The target was a type II toxin-antitoxin system RelE/ParE family toxin: MKLKVLPRAVRDLAGIHAYIGADNEAAADAVAARIKKSLVLITLRPEIGRPTPQSRIREHSVPGLPYVLPYRVRGETVEVLRVFHTSRERPSKWIG

The starting antibody Fv, with its heavy chain (HC) and light chain (LC) each numbered sequentially, was: VH: QITLKESGPTLVKPTQTLTLTCTFSGFEEYNFFDKFSWIRQPPGKALEWLASIFQDDRKKYNPSLKSRLTVTKDTSKNQVVLTMTNMDPVDTATYYCARIEIGKGTYWGQGTLVTVSS VL: DIQMTQSPSSLSTSVGDRVTITCRASQDVGDDLAWYQQKPGKAPKLLIYDATRLASGVASRFSGSGSGTDFTFTISSLQPEDVATYFCQQDYGGRLTFGQGTKLEIK

Computed backbone of the complex, before any changes:
Amino acid sequence: MKLKVLPRAVRDLAGIHAYIGADNEAAADAVAARIKKSLVLITLRPEIGRPTPQSRIREHSVPGLPYVLPYRVRGETVEVLRVFHTSRERPSKWIG
Amino acid sequence: QITLKESGPTLVKPTQTLTLTCTFSGFEEYNFFDKFSWIRQPPGKALEWLASIFQDDRKKYNPSLKSRLTVTKDTSKNQVVLTMTNMDPVDTATYYCARIEIGKGTYWGQGTLVTVSS
Amino acid sequence: DIQMTQSPSSLSTSVGDRVTITCRASQDVGDDLAWYQQKPGKAPKLLIYDATRLASGVASRFSGSGSGTDFTFTISSLQPEDVATYFCQQDYGGRLTFGQGTKLEIK
């Protein structure tokens, strides 16, 4: 499977890295590395995410961090929709 | 297909500034973790990482060389540029450009030998 | 920075033999570990990435295992064309470091 991080998820990641990195670049890099590991995992095993009410969208919780990765499979590509902080109010839909 | 080609001077005098350009094409996807890296190899020695520039323009430098290095990217020209100041004969090496893509691997240019001597 | 200690420094063995090379990181690098083959005068060729994943077009006799600090590279049945230097590379946190290499020769 290929991995594609969609533009909103790219902005989410950049925002997370910048926010943490303002005080501690090493901590920002460590958080990014753990999210990277989860991205590789869902690419290898796209079935591990839990189903959502939106058809074909699954969620993977990043172990040990307050982030969830909503994603979908389109052909041979895993598309990551967001990198969403679990303390925020969840949207009713990940896309649309 | 991804291609990478290093270009720049093959001979540089001590104290001069080296500028190398990596021209690339054929990459398929943009991910936050994807990056270009500059890596060198002195003759008969191990590879040494110099600098990386990420898709979102974040930069990382080898701490031992950071004061001498600058990396920039111009996607409109398909170029990544490395500048290294105050060259010395010990900096004689083959310089590589590499593209690192998450979940896909790493692609290397052919390398360019840079000799630093009077 | 994260040091990569590779063993052995050189190895001489026969065609058809199993080859094992190890790499130890000074800190936990997760799965962010690659294995390369390099022949004289050539750019490194990626064989294994993410510790265990075979790169595109690479023969299945090459494999990688391990996670964290201890990693192993294996050639299941050595072929004549496998004469090269092999090295590991970590990329945890975006600062790359490389092993010093293992020179592999055929008896």
């Amino acid at each position: 499977m290929k991995l594609k991080v969609l533009p909103r998820a790219v902005r989410d990641l950049a925002g997370i890295h910048a926010y943490i990195g303002a005080d501690n670049e090493a901590a920002a890099d460590a958080v990014a590395a753990r999210i990277k590991k989860s991205l590789v995992l869902i690419t290898l095993r796209p079935e591990i995410g839990r189903p959502t009410p939106q058809s074909r969208i699954r969620e993977h919780s990043v172990p040990g961090l307050p982030y969830v990765l909503p994603y979908r499979v389109r052909g041979e590509t895993v598309e990551v929709l967001r990198v969403f902080h679990t303390s925020r109010e969840r949207p009713s839909k990940w896309i649309g | 297909q991804i291609t990478l080609k290093e270009s720049g001077p093959t001979l540089v005098k001590p104290t001069q500034t080296l500028t190398l350009t990596c021209t690339f094409s054929g990459f398929e996807e943009y991910n936050f973790f994807d990056k270009f890296s500059w890596i060198r190899q002195p003759p008969g020695k191990a590879l040494e990482w110099l600098a990386s520039i990420f898709q979102d323009d974040r930069k990382k430098y080898n701490p031992s060389l950071k004061s001498r290095l600058t990396v920039t990217k111009d996607t409109s020209k398909n170029q990544v540029v490395l500048t290294m100041t105050n060259m010395d004969p010990v900096d004689t090496a083959t310089y590589y450009c590499a593209r690192i893509e998450i979940g896909k691997g790493t692609y290397w240019g052919q390398g360019t030998l840079v000799t630093v001597s009077s | 920075d994260i040091q990569m200690t590779q063993s052995p420094s050189s190895l001489s063995t026969s065609v058809g033999d199993r080859v094992t090379i190890t790499c130890r990181a000074s800190q936990d690098v997760g799965d962010d570990l690659a294995w390369y083959q390099q022949k004289p005068g050539k750019a490194p060729k990626l064989l294994i990435y993410d510790a265990t994943r075979l790169a595109s077009g690479v023969a299945s006799r090459f494999s990688g295992s391990g996670s964290g600090t201890d990693f192993t590279f294996t050639i299941s049945s050595l072929q004549p064309e496998d004469v090269a230097t092999y090295f590991c590379q970590q990329d945890y946190g975006g600062r790359l470091t490389f092993g010093q290499g293992t020179k592999l020769e055929i008896k």

All structures and binding outcomes were computed rather than measured.

According to the structural model, HC K60D/LC R53W greatly decreased binding to the target. HC K60, in CDR-H2, had formed salt bridges with target E25 and D29, while LC R53, in CDR-L2, had rested against target L44. The edited binder could not be placed reliably, so its contacts were unknown. An aspartate facing acidic residues would probably be repelled, although the bulky tryptophan may also have contributed. The starting design was retained.

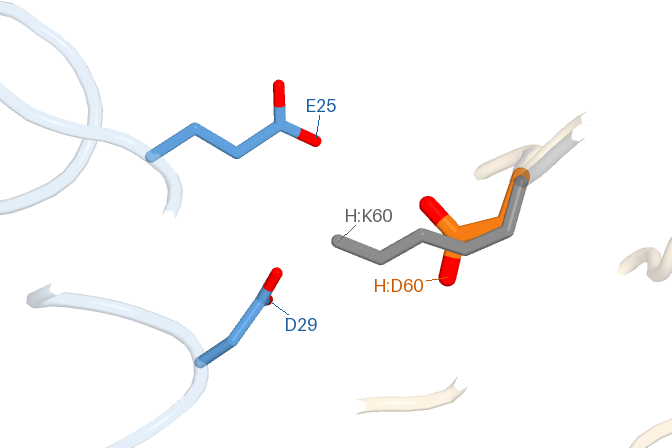
HC K60D is overlaid on the earlier pose, with the old side chain in gray, the new one in orange, and target E25 and D29 in blue. The close-ups each come from a single predicted structure, whose polar contacts are dashed; the description keeps to bonds found in a majority of the models.

LC G30L/G93L was flagged for a possible affinity gain. LC G30, in CDR-L1, had made no consistent contact, and LC G93, in CDR-L3, had only grazed target D29. Now LC L30 lay against target A33 and R34, and LC L93 against target D29 and A30. The leucines probably covered helix surface that glycine left exposed, though their separate contributions were unresolved. This became the best design so far.

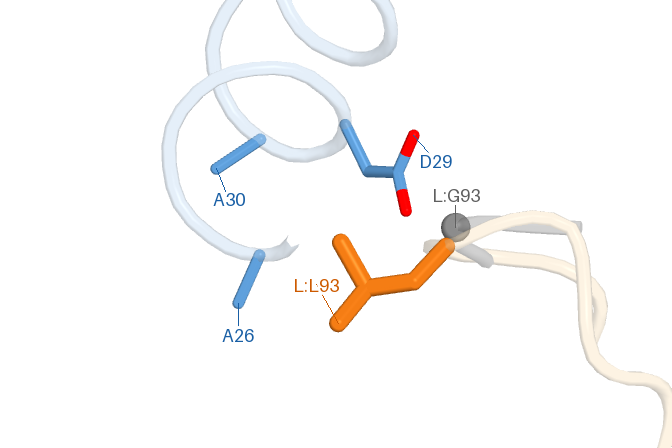
LC G93L is shown with target A26, D29 and A30.

With HC G103I added, binding was expected to increase greatly. The glycine, in CDR-H3, had scarcely reached target V40, whereas isoleucine fitted against target L3, V40 and T43. Its branched side chain appeared to fill a largely nonpolar space between a strand and a helix. Elsewhere, HC F33 gained contact with target I35, and LC D31 lost a salt bridge to target K37. The edit was carried forward.

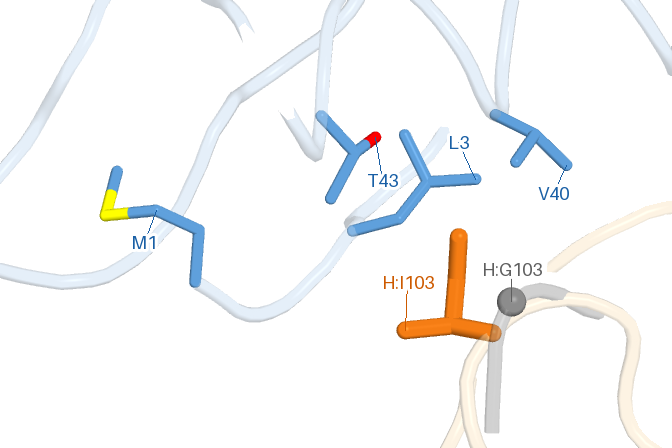
HC G103I is shown with target M1, L3, V40 and T43.

The design with HC I103Y was predicted to bind far less avidly than the best design so far. Tyrosine kept contact with target L3 and reached K2, but gave up V40 and T43 on the helix. The long, polar-tipped ring apparently could not settle where isoleucine had. A restored salt bridge between LC D31 and target K37 did not compensate, and isoleucine stayed.

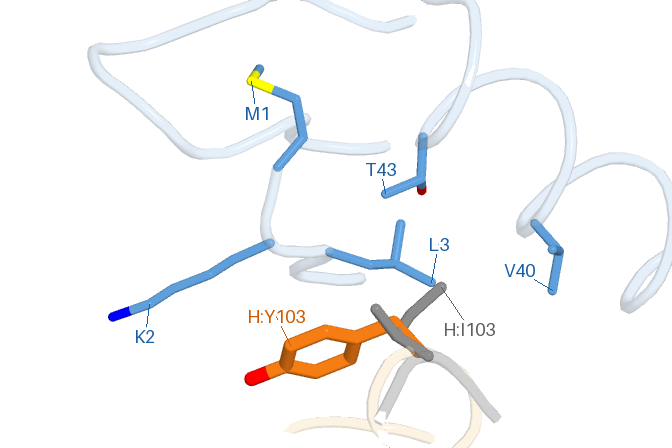
HC I103Y is shown with target M1, K2, L3, V40 and T43.

HC N31E/LC D50N registered essentially no change in computed binding. In CDR-H1, HC N31 had leaned on target V5; glutamate instead lay along target L3 and K4 and hydrogen-bonded to the V5 backbone. LC position 50 only brushed target V40 with either residue. Although LC D91 also gained a backbone hydrogen bond to target K36, the rearranged contacts seemed no more useful than the old ones. Neither edit was kept.

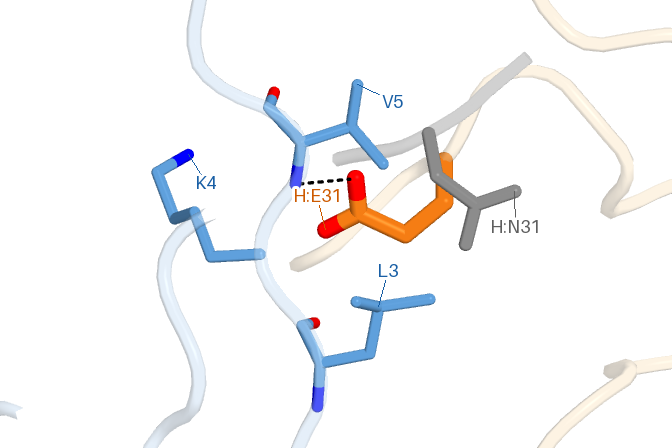
HC N31E is shown with target L3, K4 and V5.

What LC R53M/Y92I did was sharply reduce predicted binding. Methionine still met target L44, as LC R53 had, and isoleucine still met target A33, as LC Y92 had. Other LC residues even gained contacts with target K36 and K37, so the contacts did not explain the loss. Both edits were discarded.

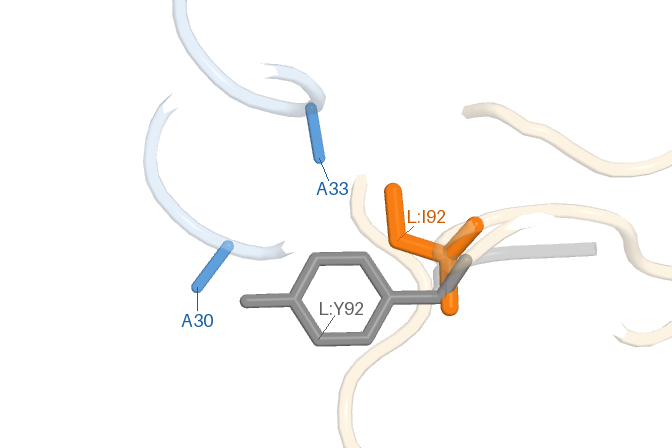
LC Y92I is shown with target A30 and A33.

In the structural model, HC K104E left binding essentially unaffected. This CDR-H3 lysine had no lasting contact with the target, and glutamate only skimmed target M1. Reversing the charge probably mattered little because the side chain lay at the edge of the interface. The edit was not adopted.

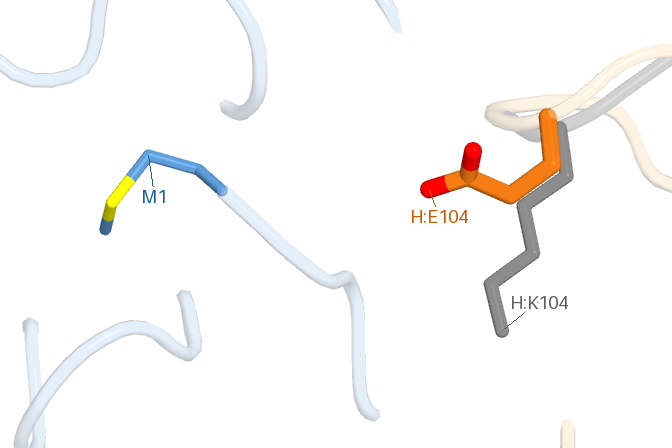
HC K104E is shown with target M1.

HC Y30H/F33L was flagged as possibly neutral for affinity. Histidine lost the contact that HC Y30 had made with target V10. HC F33 had nestled among target L13, A32, I35, K36 and L39, but leucine reached only K36, and HC I102 also lost contact with target V40. Why this sparser interface carried no clear penalty was not evident. The best design so far was unchanged.

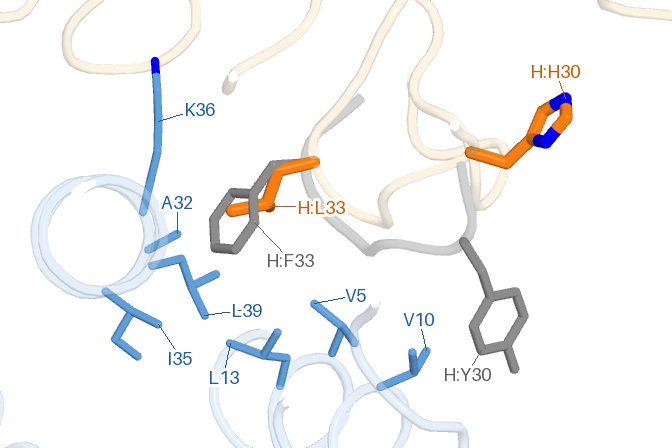
HC Y30H/F33L is shown with target V5, V10, L13, A32, I35, K36 and L39.

With LC L93N, binding was expected to stay about level with the best design so far. Leucine had covered target D29 and A30, while asparagine kept only D29. LC D91 gained a backbone hydrogen bond to target K36, but HC F33 lost target I35 and HC K60 lost its salt bridge to target E25. The position evidently tolerated a polar residue of similar size, though leucine was retained.

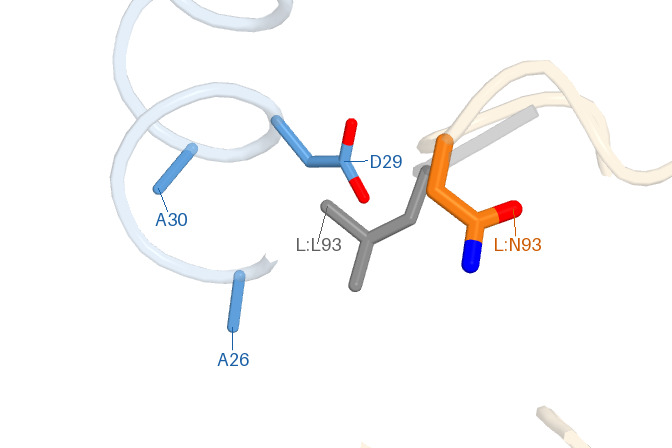
LC L93N is shown with target A26, D29 and A30.

The design with HC Y30V/I103F was predicted to bind less avidly than the best design so far. Valine hardly reached target V10, where tyrosine had rested. Phenylalanine kept target L3 and V40 but exchanged T43 for K36 and L39. Meanwhile, HC F33 lost target I35 and HC I102 lost target V40, suggesting that the ring crowded its neighbors. New salt bridges from LC D31 to target K37 and LC D50 to target K36 did not rescue the design. The loss could not be assigned to either edit alone, and both were dropped.

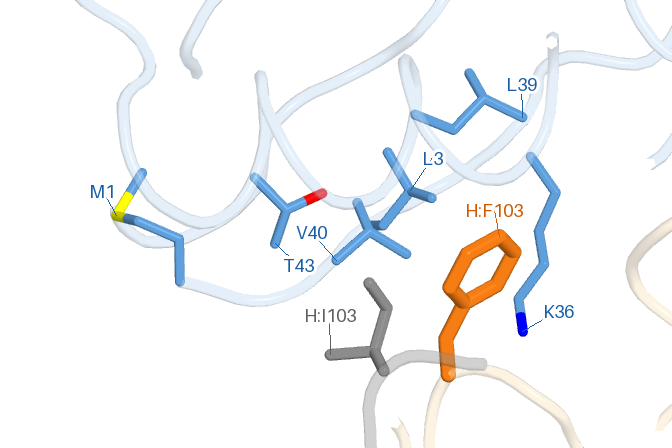
HC I103F is shown with target L3, K36, L39, V40 and T43.

LC D31E amounted to no appreciable change in modelled binding. Aspartate had made only glancing contact with target K37, whereas the longer glutamate formed a salt bridge with it. HC Y30 also picked up target K4. An exposed salt bridge often barely repays the cost of displacing water, which may have been the case here. The edit was set aside.

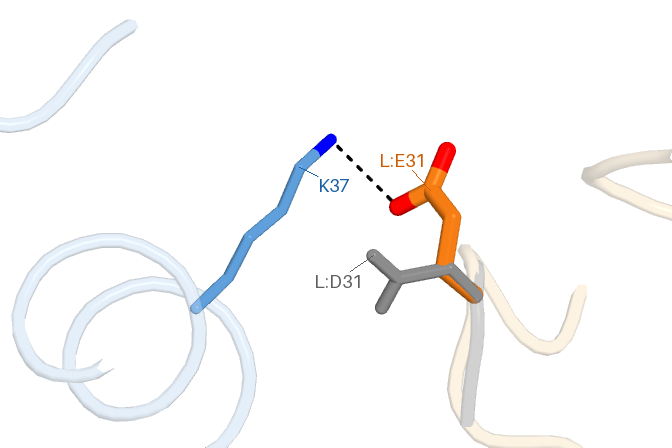
LC D31E is shown with target K37.

The effect of HC F33W/LC L30D was to reduce predicted binding. Tryptophan preserved the contacts of phenylalanine and added a hydrogen bond to the backbone of target A32. At LC position 30, leucine's contact with target A33 gave way to an aspartate salt bridge with target K37. HC F32 also lost target A14, and LC Y92 lost target A33. Lost nonpolar contact may have outweighed the new polar bonds, and neither edit was kept.

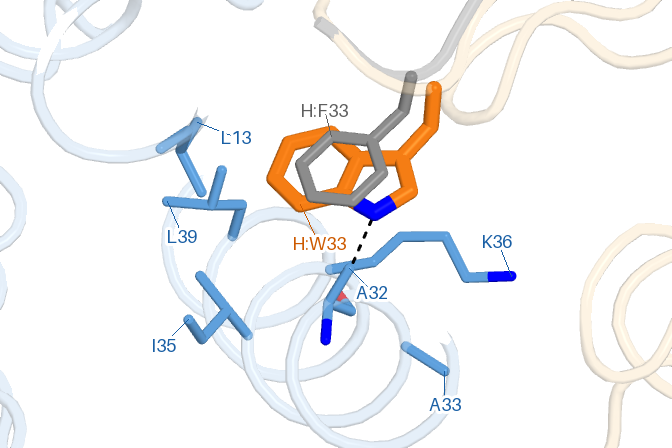
HC F33W is shown with target L13, A32, A33, I35, K36 and L39.

According to the model, HC F32L/F33E greatly decreased binding. HC F32 had lain against target L13 and A14, and leucine kept only L13. Glutamate at HC position 33 retained target K36 but lost the surrounding hydrophobic residues, while LC D31 regained its salt bridge to target K37. Because HC F33L had shed the same contacts without a clear penalty, placing a charge in this nonpolar site was a plausible cause, although HC F32L could have contributed. The design was rejected.

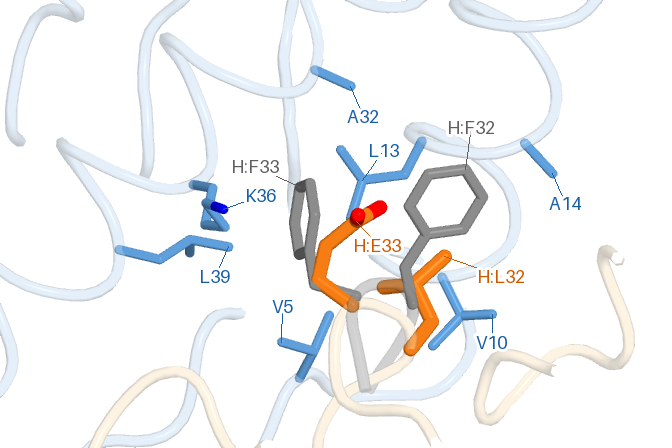
HC F32L/F33E is shown with target L13, A14, A32, K36 and L39.

HC F32P/LC L96W emerged as a possible affinity gain. Proline gave up phenylalanine's contacts with target L13 and A14 and sat against V5 on the target strand. LC position 96, in CDR-L3, made no persistent target contact before or after. LC D31 gained the salt bridge to target K37, and HC F33 lost target I35. Proline may have stiffened CDR-H1, or tryptophan may have supported the loops from within, but the contacts did not settle this. Both edits entered the best design so far.

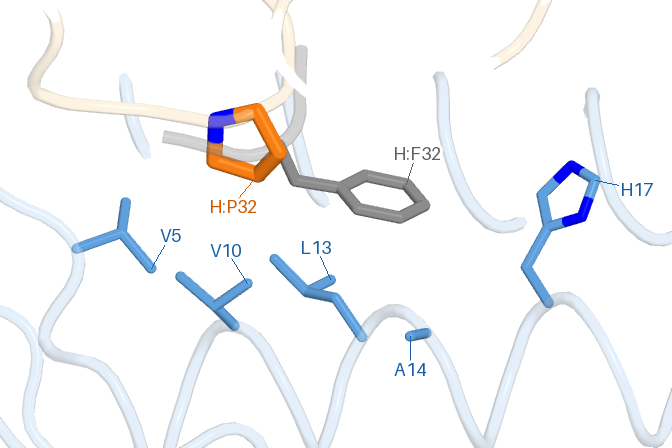
HC F32P is shown with target V5, V10, L13, A14 and H17.

Once HC Y30F was introduced, binding was expected to remain about level. Both aromatic residues rested on target K4 and formed a backbone-to-backbone hydrogen bond with target V5. Neither interaction appeared to need the tyrosine hydroxyl. The edit was not carried forward.

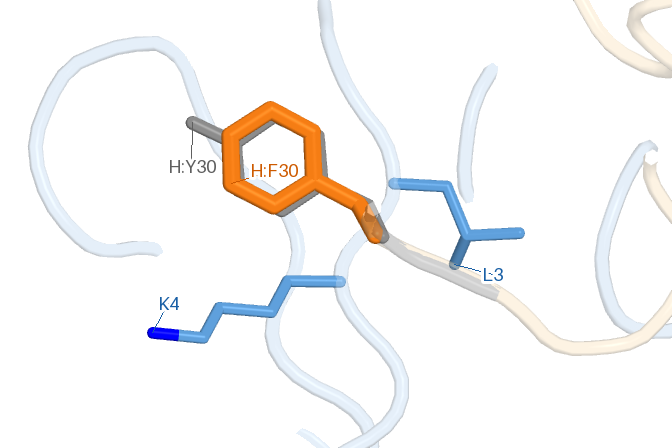
HC Y30F is shown with target L3 and K4.

The design with LC D31E/R53S was predicted to bind less avidly than the best design so far. Glutamate preserved the salt bridge to target K37 but no longer lay closely against it, and serine lost arginine's contact with target L44. Since LC D31E alone had been neutral, shortening LC R53 was the likelier cause, although that comparison came from an earlier background. Both edits were discarded.

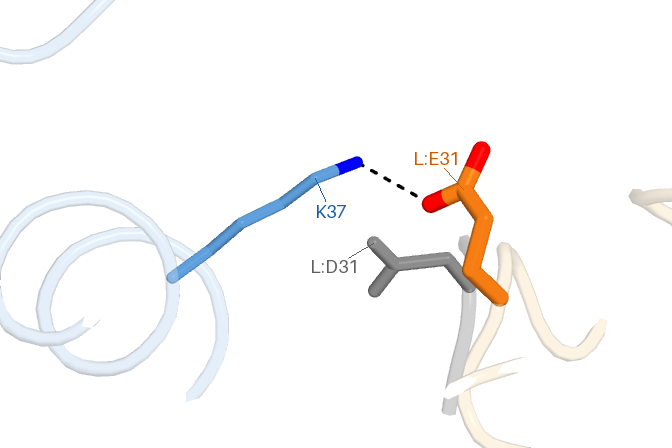
LC D31E is shown beside target K37.

LC L30I/D31G registered no clear change in predicted binding. Leucine had contacted target R34 and K37; isoleucine met target A33 and K37 and added a backbone hydrogen bond to the latter. Glycine gave up aspartate's salt bridge to target K37, again suggesting that this bridge contributed little, though the new hydrogen bond may have offset its loss. Neither edit was adopted.

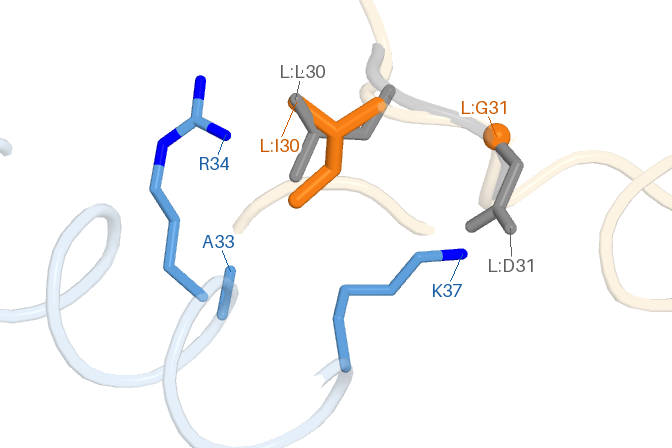
LC L30I/D31G is shown with target A33, R34 and K37.

The best design overall carried HC F32P/G103I and LC G30L/G93L/L96W. Its interface was modelled with confidence, and it was predicted to bind far better than the starting design. Its sequence was: VH: QITLKESGPTLVKPTQTLTLTCTFSGFEEYNPFDKFSWIRQPPGKALEWLASIFQDDRKKYNPSLKSRLTVTKDTSKNQVVLTMTNMDPVDTATYYCARIEIIKGTYWGQGTLVTVSS VL: DIQMTQSPSSLSTSVGDRVTITCRASQDVLDDLAWYQQKPGKAPKLLIYDATRLASGVASRFSGSGSGTDFTFTISSLQPEDVATYFCQQDYLGRWTFGQGTKLEIK

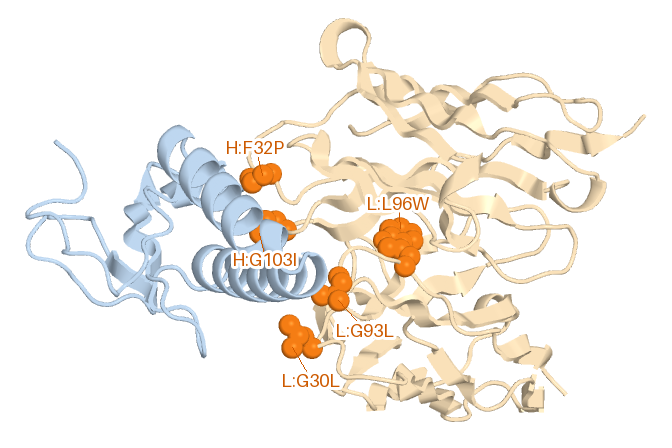
The final complex is shown with the target in pale blue, the binder in pale orange, and side chains that differ from the start as orange spheres.

Taken together, the predictions favored nonpolar side chains fitted to the target's strand and adjoining helix. The clearest preference was for a branched aliphatic residue, isoleucine, at HC position 103, against target L3, V40 and T43. Leucines at LC positions 30 and 93 helped jointly along the helix, although the latter also accepted asparagine. HC P32 and LC W96 were likewise supported only as a pair. HC position 33 appeared to suit a hydrophobic residue near target L13 and L39, and either tyrosine or phenylalanine served at HC position 30.

Around these positions, the favored design kept complementary charges: HC K60 facing target E25 and D29, HC E28 facing target K2, and LC D32 facing target K36 and K37. It also kept LC R53 on target L44 and LC Y92 on target A33. Extra polar bonds brought little predicted benefit. The predictions argued against aromatic rings at HC position 103 and, on the less certain evidence of paired edits, against replacing LC R53 or Y92 or placing acidic residues at HC positions 33 and 60 or LC position 30.